# An antibody Fv against a Cordyceps lectin

A tryptophan offered its broad ring on a strand of the target, a ricin B-related lectin from Cordyceps, with acidic side chains and glycine-containing loops nearby. The binder was an antibody Fv, with heavy (HC) and light (LC) chains each numbered sequentially. Every structure and every effect on binding described here was computed, not measured.

Target: MTFPDGEFLIRNRASGRCLDVAYMSTEAGGSVIAWEAKSDDEDASNQRWRFEDGQLINCHSGLALCFNQIEGESGATQEERNGSDGQIFEYSDGIIRLASHPEFVVGEWEGDVKIAHDDESDPARRWEC

Starting design: VH: EVQLVQSGAEVKKPGASVKVSCKASGYTFTNYWIYWVRQAPGQGLEWIGEILAQNDYKNFNEKFKSRATLTVDTSTSTAYLELSSLRSEDTAVYYCARMLNGNYWGQGTLVTVSS VL: DIQMTQSPSSLSASVGDRVTITCKASQNIYGRLAWFQQKPGKAPKGLIRSSTPWDSGVPSRFSGSGSGTDFTLTISSLQPEDFATYYCQQMYDERLTFGQGTKVEIK

Folding the sequences together gives this model.
Amino acid sequence: MTFPDGEFLIRNRASGRCLDVAYMSTEAGGSVIAWEAKSDDEDASNQRWRFEDGQLINCHSGLALCFNQIEGESGATQEERNGSDGQIFEYSDGIIRLASHPEFVVGEWEGDVKIAHDDESDPARRWEC
Amino acid sequence: EVQLVQSGAEVKKPGASVKVSCKASGYTFTNYWIYWVRQAPGQGLEWIGEILAQNDYKNFNEKFKSRATLTVDTSTSTAYLELSSLRSEDTAVYYCARMLNGNYWGQGTLVTVSS
Amino acid sequence: DIQMTQSPSSLSASVGDRVTITCKASQNIYGRLAWFQQKPGKAPKGLIRSSTPWDSGVPSRFSGSGSGTDFTLTISSLQPEDFATYYCQQMYDERLTFGQGTKVEIK
């Protein structure tokens, strides 16, 4: 399966937390974390994403999910769209991975969103969209 | 293991400057904001500013904006706070922190400003 | 800037007591609030992020609640090691602001 059309939440299977642009930031370099899903009466646009040209675009900022260093334990930011390897993702069977570096998958632990090698036994490396 | 290790205590005269260092280890330094917070003796916490090493993005508390300089050295994974035109009320413990997507604080650096 | 007002400024309680500390924001912060503990001579430490523990090291007796502008930290059964000062901090706006702190003293 691929990412959905339109706007969607990206919810971690282990924690239930969603990918979230911290502080409602509109700035490049703003942190992408995992945070509790916002309620229906809140501005949740910083937790909504769309998939365009292989990139995950935050609906609040218009910026792309990015891993600036492609190595294990690298954390997530949002950046201007540039099509670098750290901004191009694939989604299949709950797994979000870097398309050109498929050994690295996205996971979340205690709110910290990072890339790591996959572990099939760890639901923290699995996402519902 | 994530660690933030700060430089040692400083004693300064009014009008001088101080530069506090914060060496990070155990994570990808450039992908995370470093926050600077101070605490005057017997007082609460006061945010000074924050810096992201990768793009040199900075945010400041307006109170400090004219006197504070935040920099990084990515080759040594070290963040710096420089505070100029020191006054006695700048006497405080200065902390660096990686919070938000972590719970990591430096040990604090006491800066004493006295004549 | 978003002002954070804590109450009380200090309190004394006995081991085993239920303790509550409140924090009020000058505007809606949509649950984006953190609680920190600071023991004398030590750096602050995150306890609660929104309504959940910051990490697995946070004892289960600490809980956070609240919405809109009104937030509460609860210590369900006060322990001797909980003697500390507690701060709230809004995490909604990037211009960070803290409450004044609440000092908890053990009788």

Each trial was compared with the parent sequence, the best design up to that point. Binder residues carry HC or LC; the others belong to the target.

## 1. HC Y32->F

HC Y32->F scored far below the parent sequence. This CDR-H1 tyrosine had rested against G75 and D112 and hydrogen-bonded to the latter. Without its hydroxyl, the complex could not be modelled confidently. A wholly nonpolar ring may be a poor neighbour for that acid.

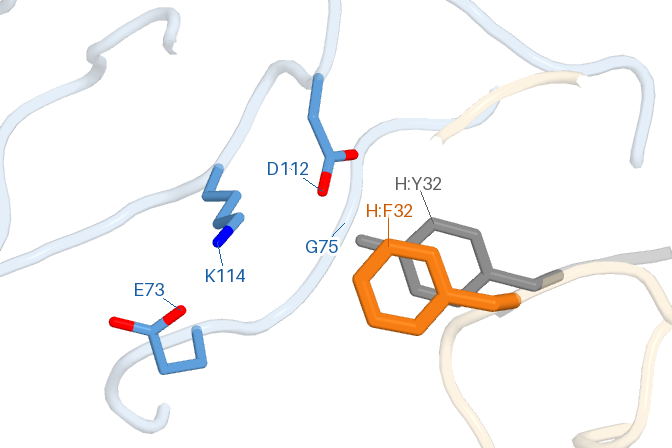
HC Y32->F near G75 and D112, with the old side chain gray, the new one orange and target residues blue. Throughout, dashed lines are the polar contacts of just the one model drawn; the text follows the consensus of the predictions, so the two can differ.

## 2. LC Y30->R

LC Y30->R, in CDR-L1, also scored far below the parent. The tyrosine had leaned on E42. Arginine might seem a natural partner for glutamate, but no reliable binding position emerged, perhaps because the flat ring mattered more than charge.

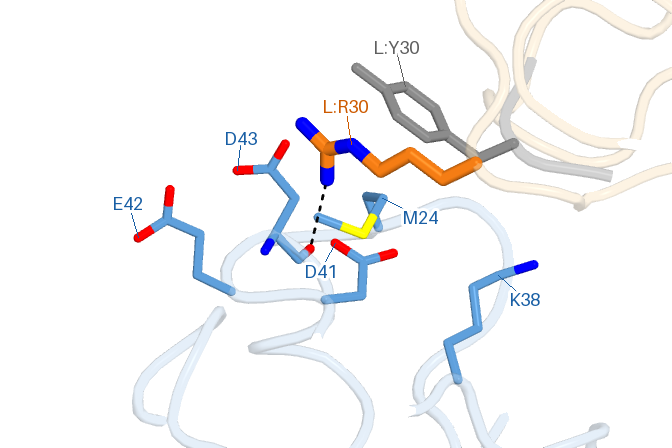
LC Y30->R beside K38, E42 and D43.

## 3. HC L52->N

With HC L52->N, the design scored far below its parent. The CDR-H2 leucine had covered G29, and asparagine left the docking uncertain. Glycine exposes its backbone to close packing, which a greasy side chain probably supplied better than an amide.

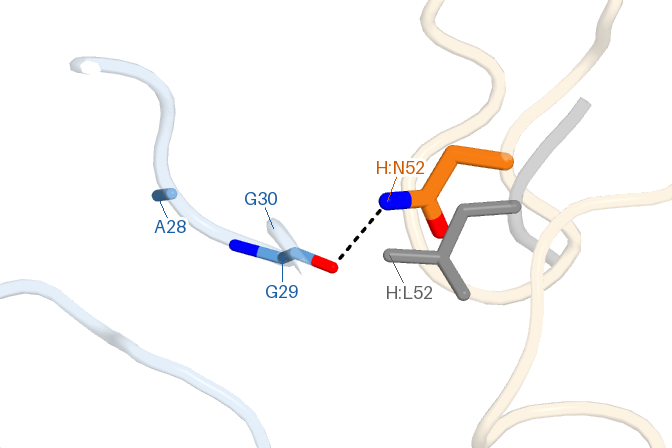
HC L52->N facing A28, G29 and G30.

## 4. LC W54->V

LC W54->V scored about level with the parent and was not kept. Both side chains only grazed E110 from CDR-L2, so the large ring apparently contributed little.

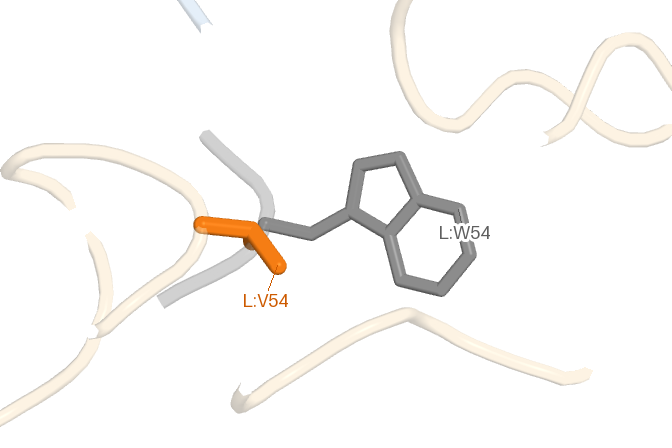
LC W54->V, with no target residue close enough to draw.

## 5. HC G102->R

HC G102->R scored above the parent sequence and replaced it. The CDR-H3 glycine had made no lasting contact, whereas arginine formed a salt bridge with E110. Elsewhere, HC Y57 gained a hydrogen bond to E79 and HC N31 one to the E73 backbone, while some packing was lost. The new charge pair plausibly helped, along with these adjustments.

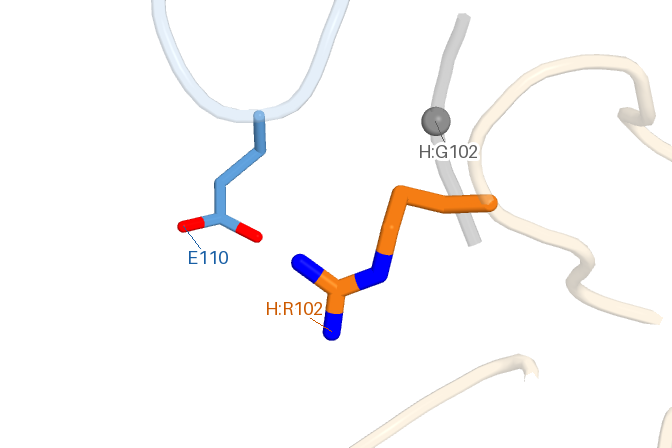
HC G102->R next to E110.

## 6. HC T28->I and HC N101->P

Together, HC T28->I and HC N101->P scored above the parent, and both were carried forward. In CDR-H1, isoleucine packed against E73, which threonine had only brushed. In CDR-H3, asparagine had contacted G111 and hydrogen-bonded to its backbone; proline gave up that bond but nestled against I33, G111 and D112. Neighbouring HC L100 traded A22 for W35. Better nonpolar packing was a likely explanation, though this trial could not divide the credit.

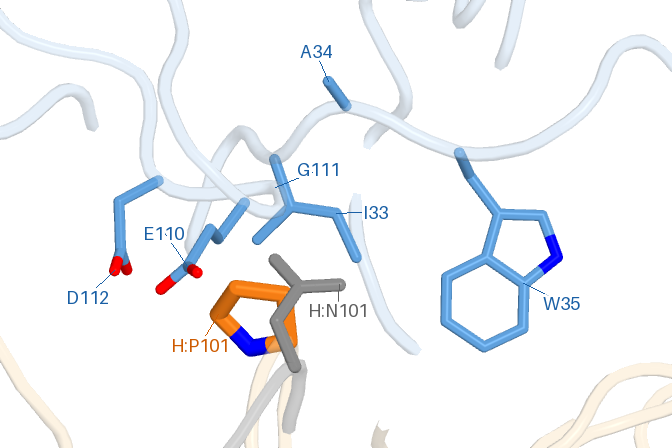
HC N101->P among I33, W35, G111 and D112.

## 7. HC Y57->L

The mutation HC Y57->L scored far below the parent. This CDR-H2 tyrosine had lain across A28 and G29 while hydrogen-bonding to E79. Leucine offered neither ring nor hydroxyl, and no dependable complex was predicted.

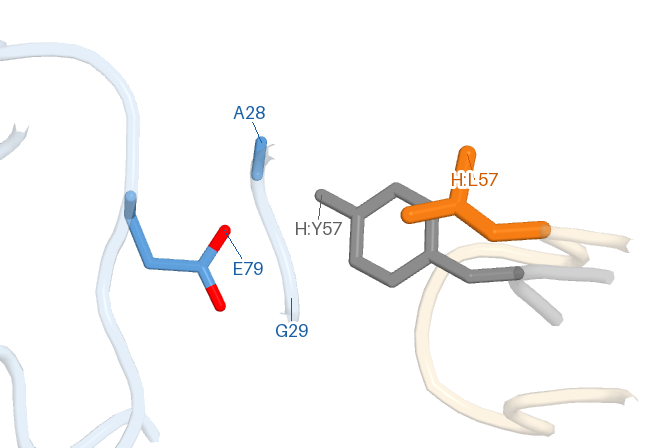
HC Y57->L near A28, G29 and E79.

## 8. HC Y57->F

HC Y57->F likewise scored far below the parent. Phenylalanine still covered A28 and G29 but could not bond to E79. Although HC Q54 picked up a bond to that acid, HC N31 and LC E94 lost hydrogen bonds. Both substitutions thus pointed to a need for the hydroxyl.

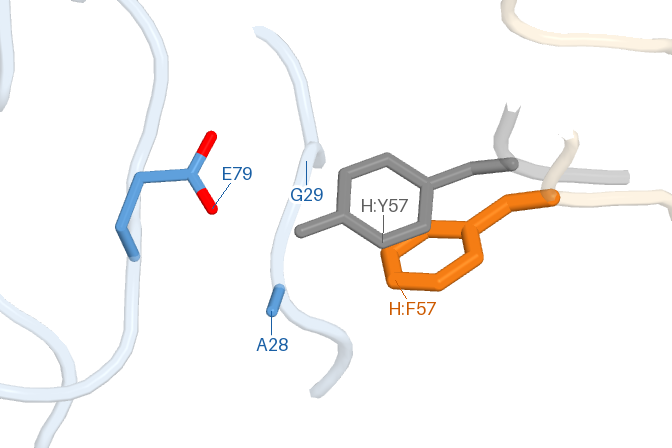
HC Y57->F alongside A28, G29 and E79.

## 9. HC Y32->H

HC Y32->H scored above the parent and became the new parent sequence. Tyrosine had packed against and hydrogen-bonded to D112; histidine scarcely reached it, while HC P101 gained contact with W35. That hydrogen bond was therefore dispensable here. Given the phenylalanine result, the position may prefer a ring with some polarity, but the contacts did not fully explain the gain.

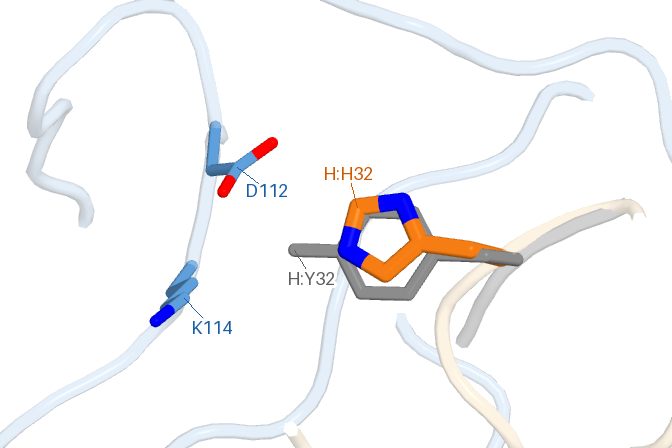
HC Y32->H near D112 and K114.

## 10. LC G31->H

LC G31->H scored much the same as the parent and was dropped. Glycine had skimmed K38 from CDR-L1, and histidine found no stable partner, so the added ring seemed to offer nothing.

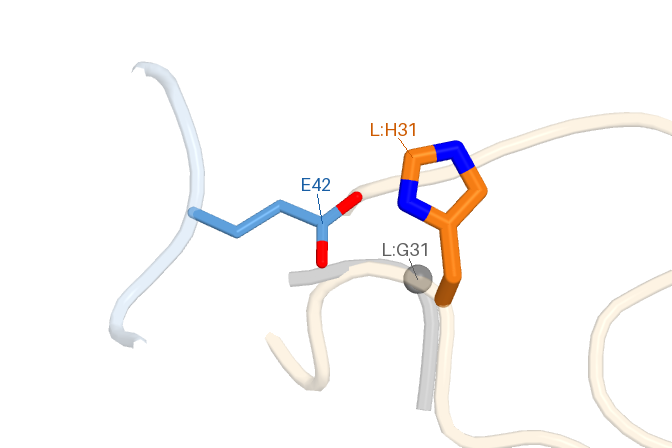
LC G31->H near E42.

## 11. HC N31->H and LC L96->Q

The pair HC N31->H and LC L96->Q scored far below the parent. In CDR-H1, asparagine had hydrogen-bonded to the backbone of E73 and G75 and packed against S74 and G75. In CDR-L3, leucine had rested on Y23. The variant could not be placed with confidence. Either a bulkier ring against the loop or a polar amide against Y23 could have been responsible.

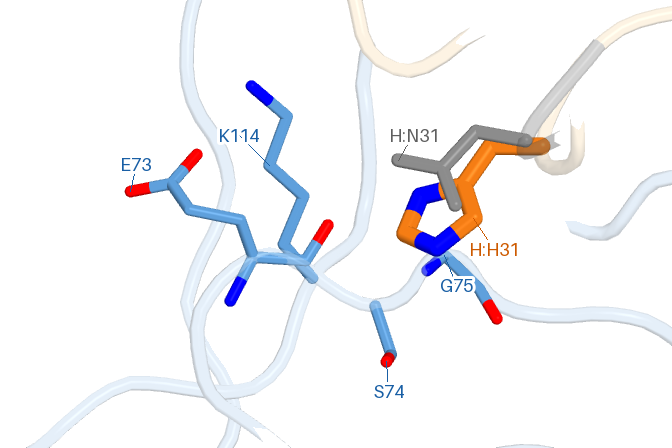
HC N31->H near E73, S74 and G75, with the variant laid onto the earlier design's pose.

## 12. HC I28->T and HC W33->L

Combining HC I28->T with HC W33->L scored far below the parent. Isoleucine had contacted E73, while the CDR-H1 tryptophan had both covered G29 and hydrogen-bonded to its backbone. No trustworthy arrangement remained. Leucine lacks the indole's breadth and its hydrogen-bond donor, a plausible cause, though two residues had changed.

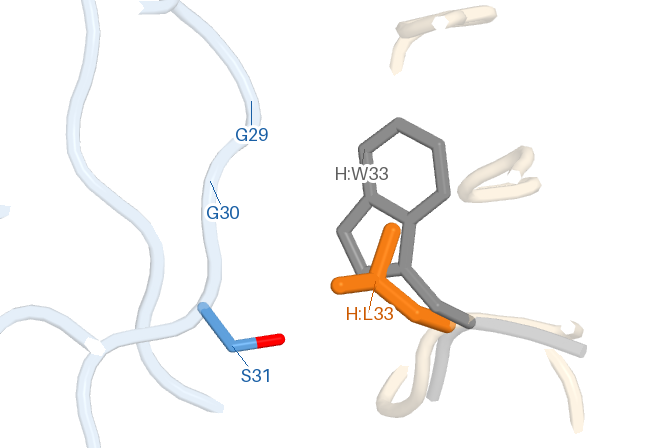
HC W33->L beside G29, G30 and S31.

## 13. HC Q54->N and HC R98->K

HC Q54->N with HC R98->K scored far below the parent. The CDR-H2 glutamine had hydrogen-bonded to N68, which the shorter asparagine hardly reached. The CDR-H3 arginine had formed a salt bridge with D112, whereas lysine held no consistent contact. Similar chemistry apparently could not replace reach and geometry, though neither mutation was tested alone.

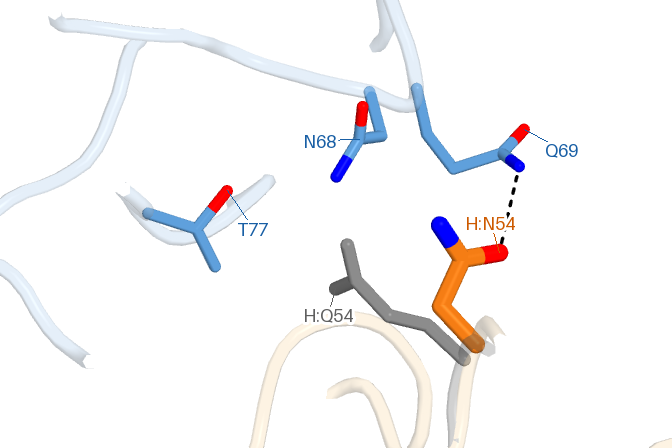
HC Q54->N near N68, Q69 and T77.

## 14. HC I28->T

On its own, HC I28->T scored about even with the parent, so isoleucine stayed. Packing against E73 faded to a light touch at little apparent cost. By inference, HC W33->L caused most of the loss in trial 12, and HC N101->P probably drove the gain in trial 6.

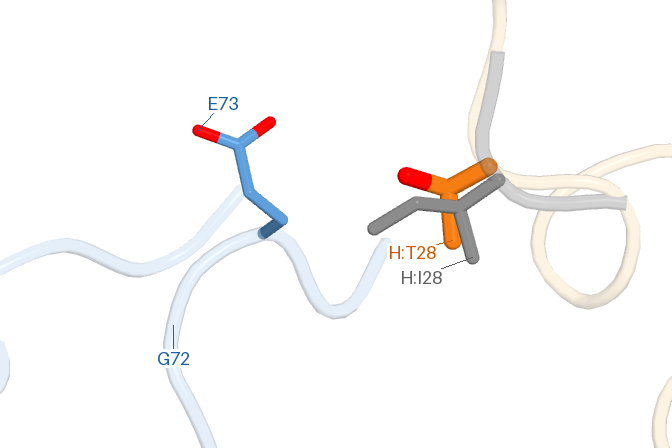
HC I28->T beside G72 and E73.

## 15. LC T52->S

LC T52->S scored on a par with the parent and was not adopted. Both CDR-L2 side chains only just reached E36, suggesting that threonine's methyl group mattered little.

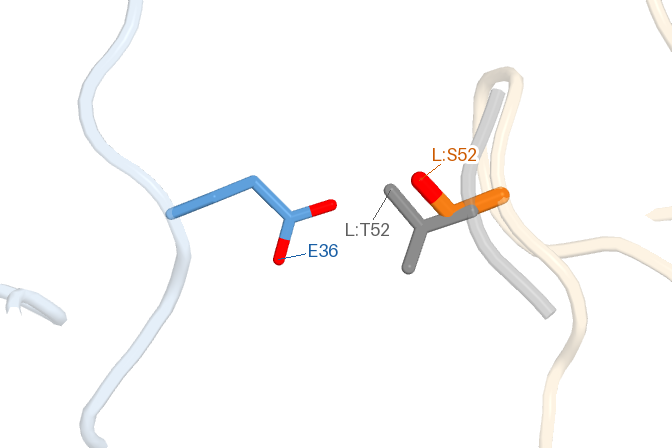
LC T52->S near E36.

## What the target wants

The best design came from trial 9 and carried HC T28->I, Y32->H, N101->P and G102->R. It scored far above the start, with a confidently predicted interface.

Final design: VH: EVQLVQSGAEVKKPGASVKVSCKASGYIFTNHWIYWVRQAPGQGLEWIGEILAQNDYKNFNEKFKSRATLTVDTSTSTAYLELSSLRSEDTAVYYCARMLPRNYWGQGTLVTVSS VL: DIQMTQSPSSLSASVGDRVTITCKASQNIYGRLAWFQQKPGKAPKGLIRSSTPWDSGVPSRFSGSGSGTDFTLTISSLQPEDFATYYCQQMYDERLTFGQGTKVEIK

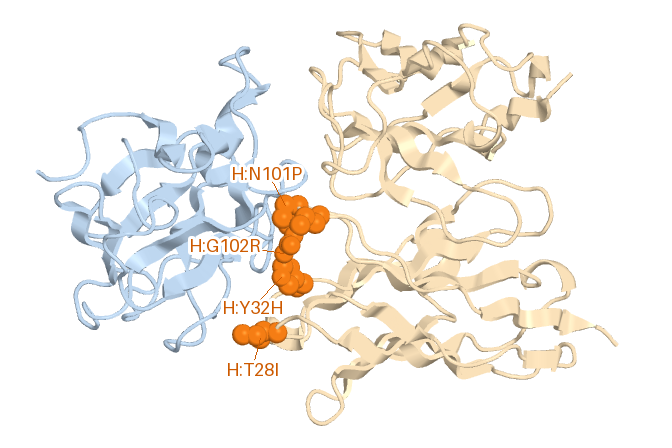
The final complex, with the target pale blue, the binder pale orange and side chains that differ from the start as orange spheres.

The predictions favored nonpolar cover for Y23, I33 and W35, supplied by HC L100, HC P101, LC M91 and LC L96. Around G29, they favored HC W33, HC L52 and HC Y57, with the indole bonding to backbone and the tyrosine hydroxyl reaching E79.

Among polar contacts, the models supported keeping HC N31 against the E73–G75 backbone, HC Q54 at N68 and HC R98 at D112, although these were changed only in pairs. They also preferred histidine at HC 32, tyrosine at LC 30 and arginine at HC 102, even though that arginine's bridge to E110 was not among the final contacts.

Peripheral HC 28 and LC 31, 52 and 54 tolerated the changes tried. The predictions argued against phenylalanine at HC 32 or 57, against smaller or more polar side chains over G29, and against trading a packed ring for a positive charge simply because an acid lies nearby.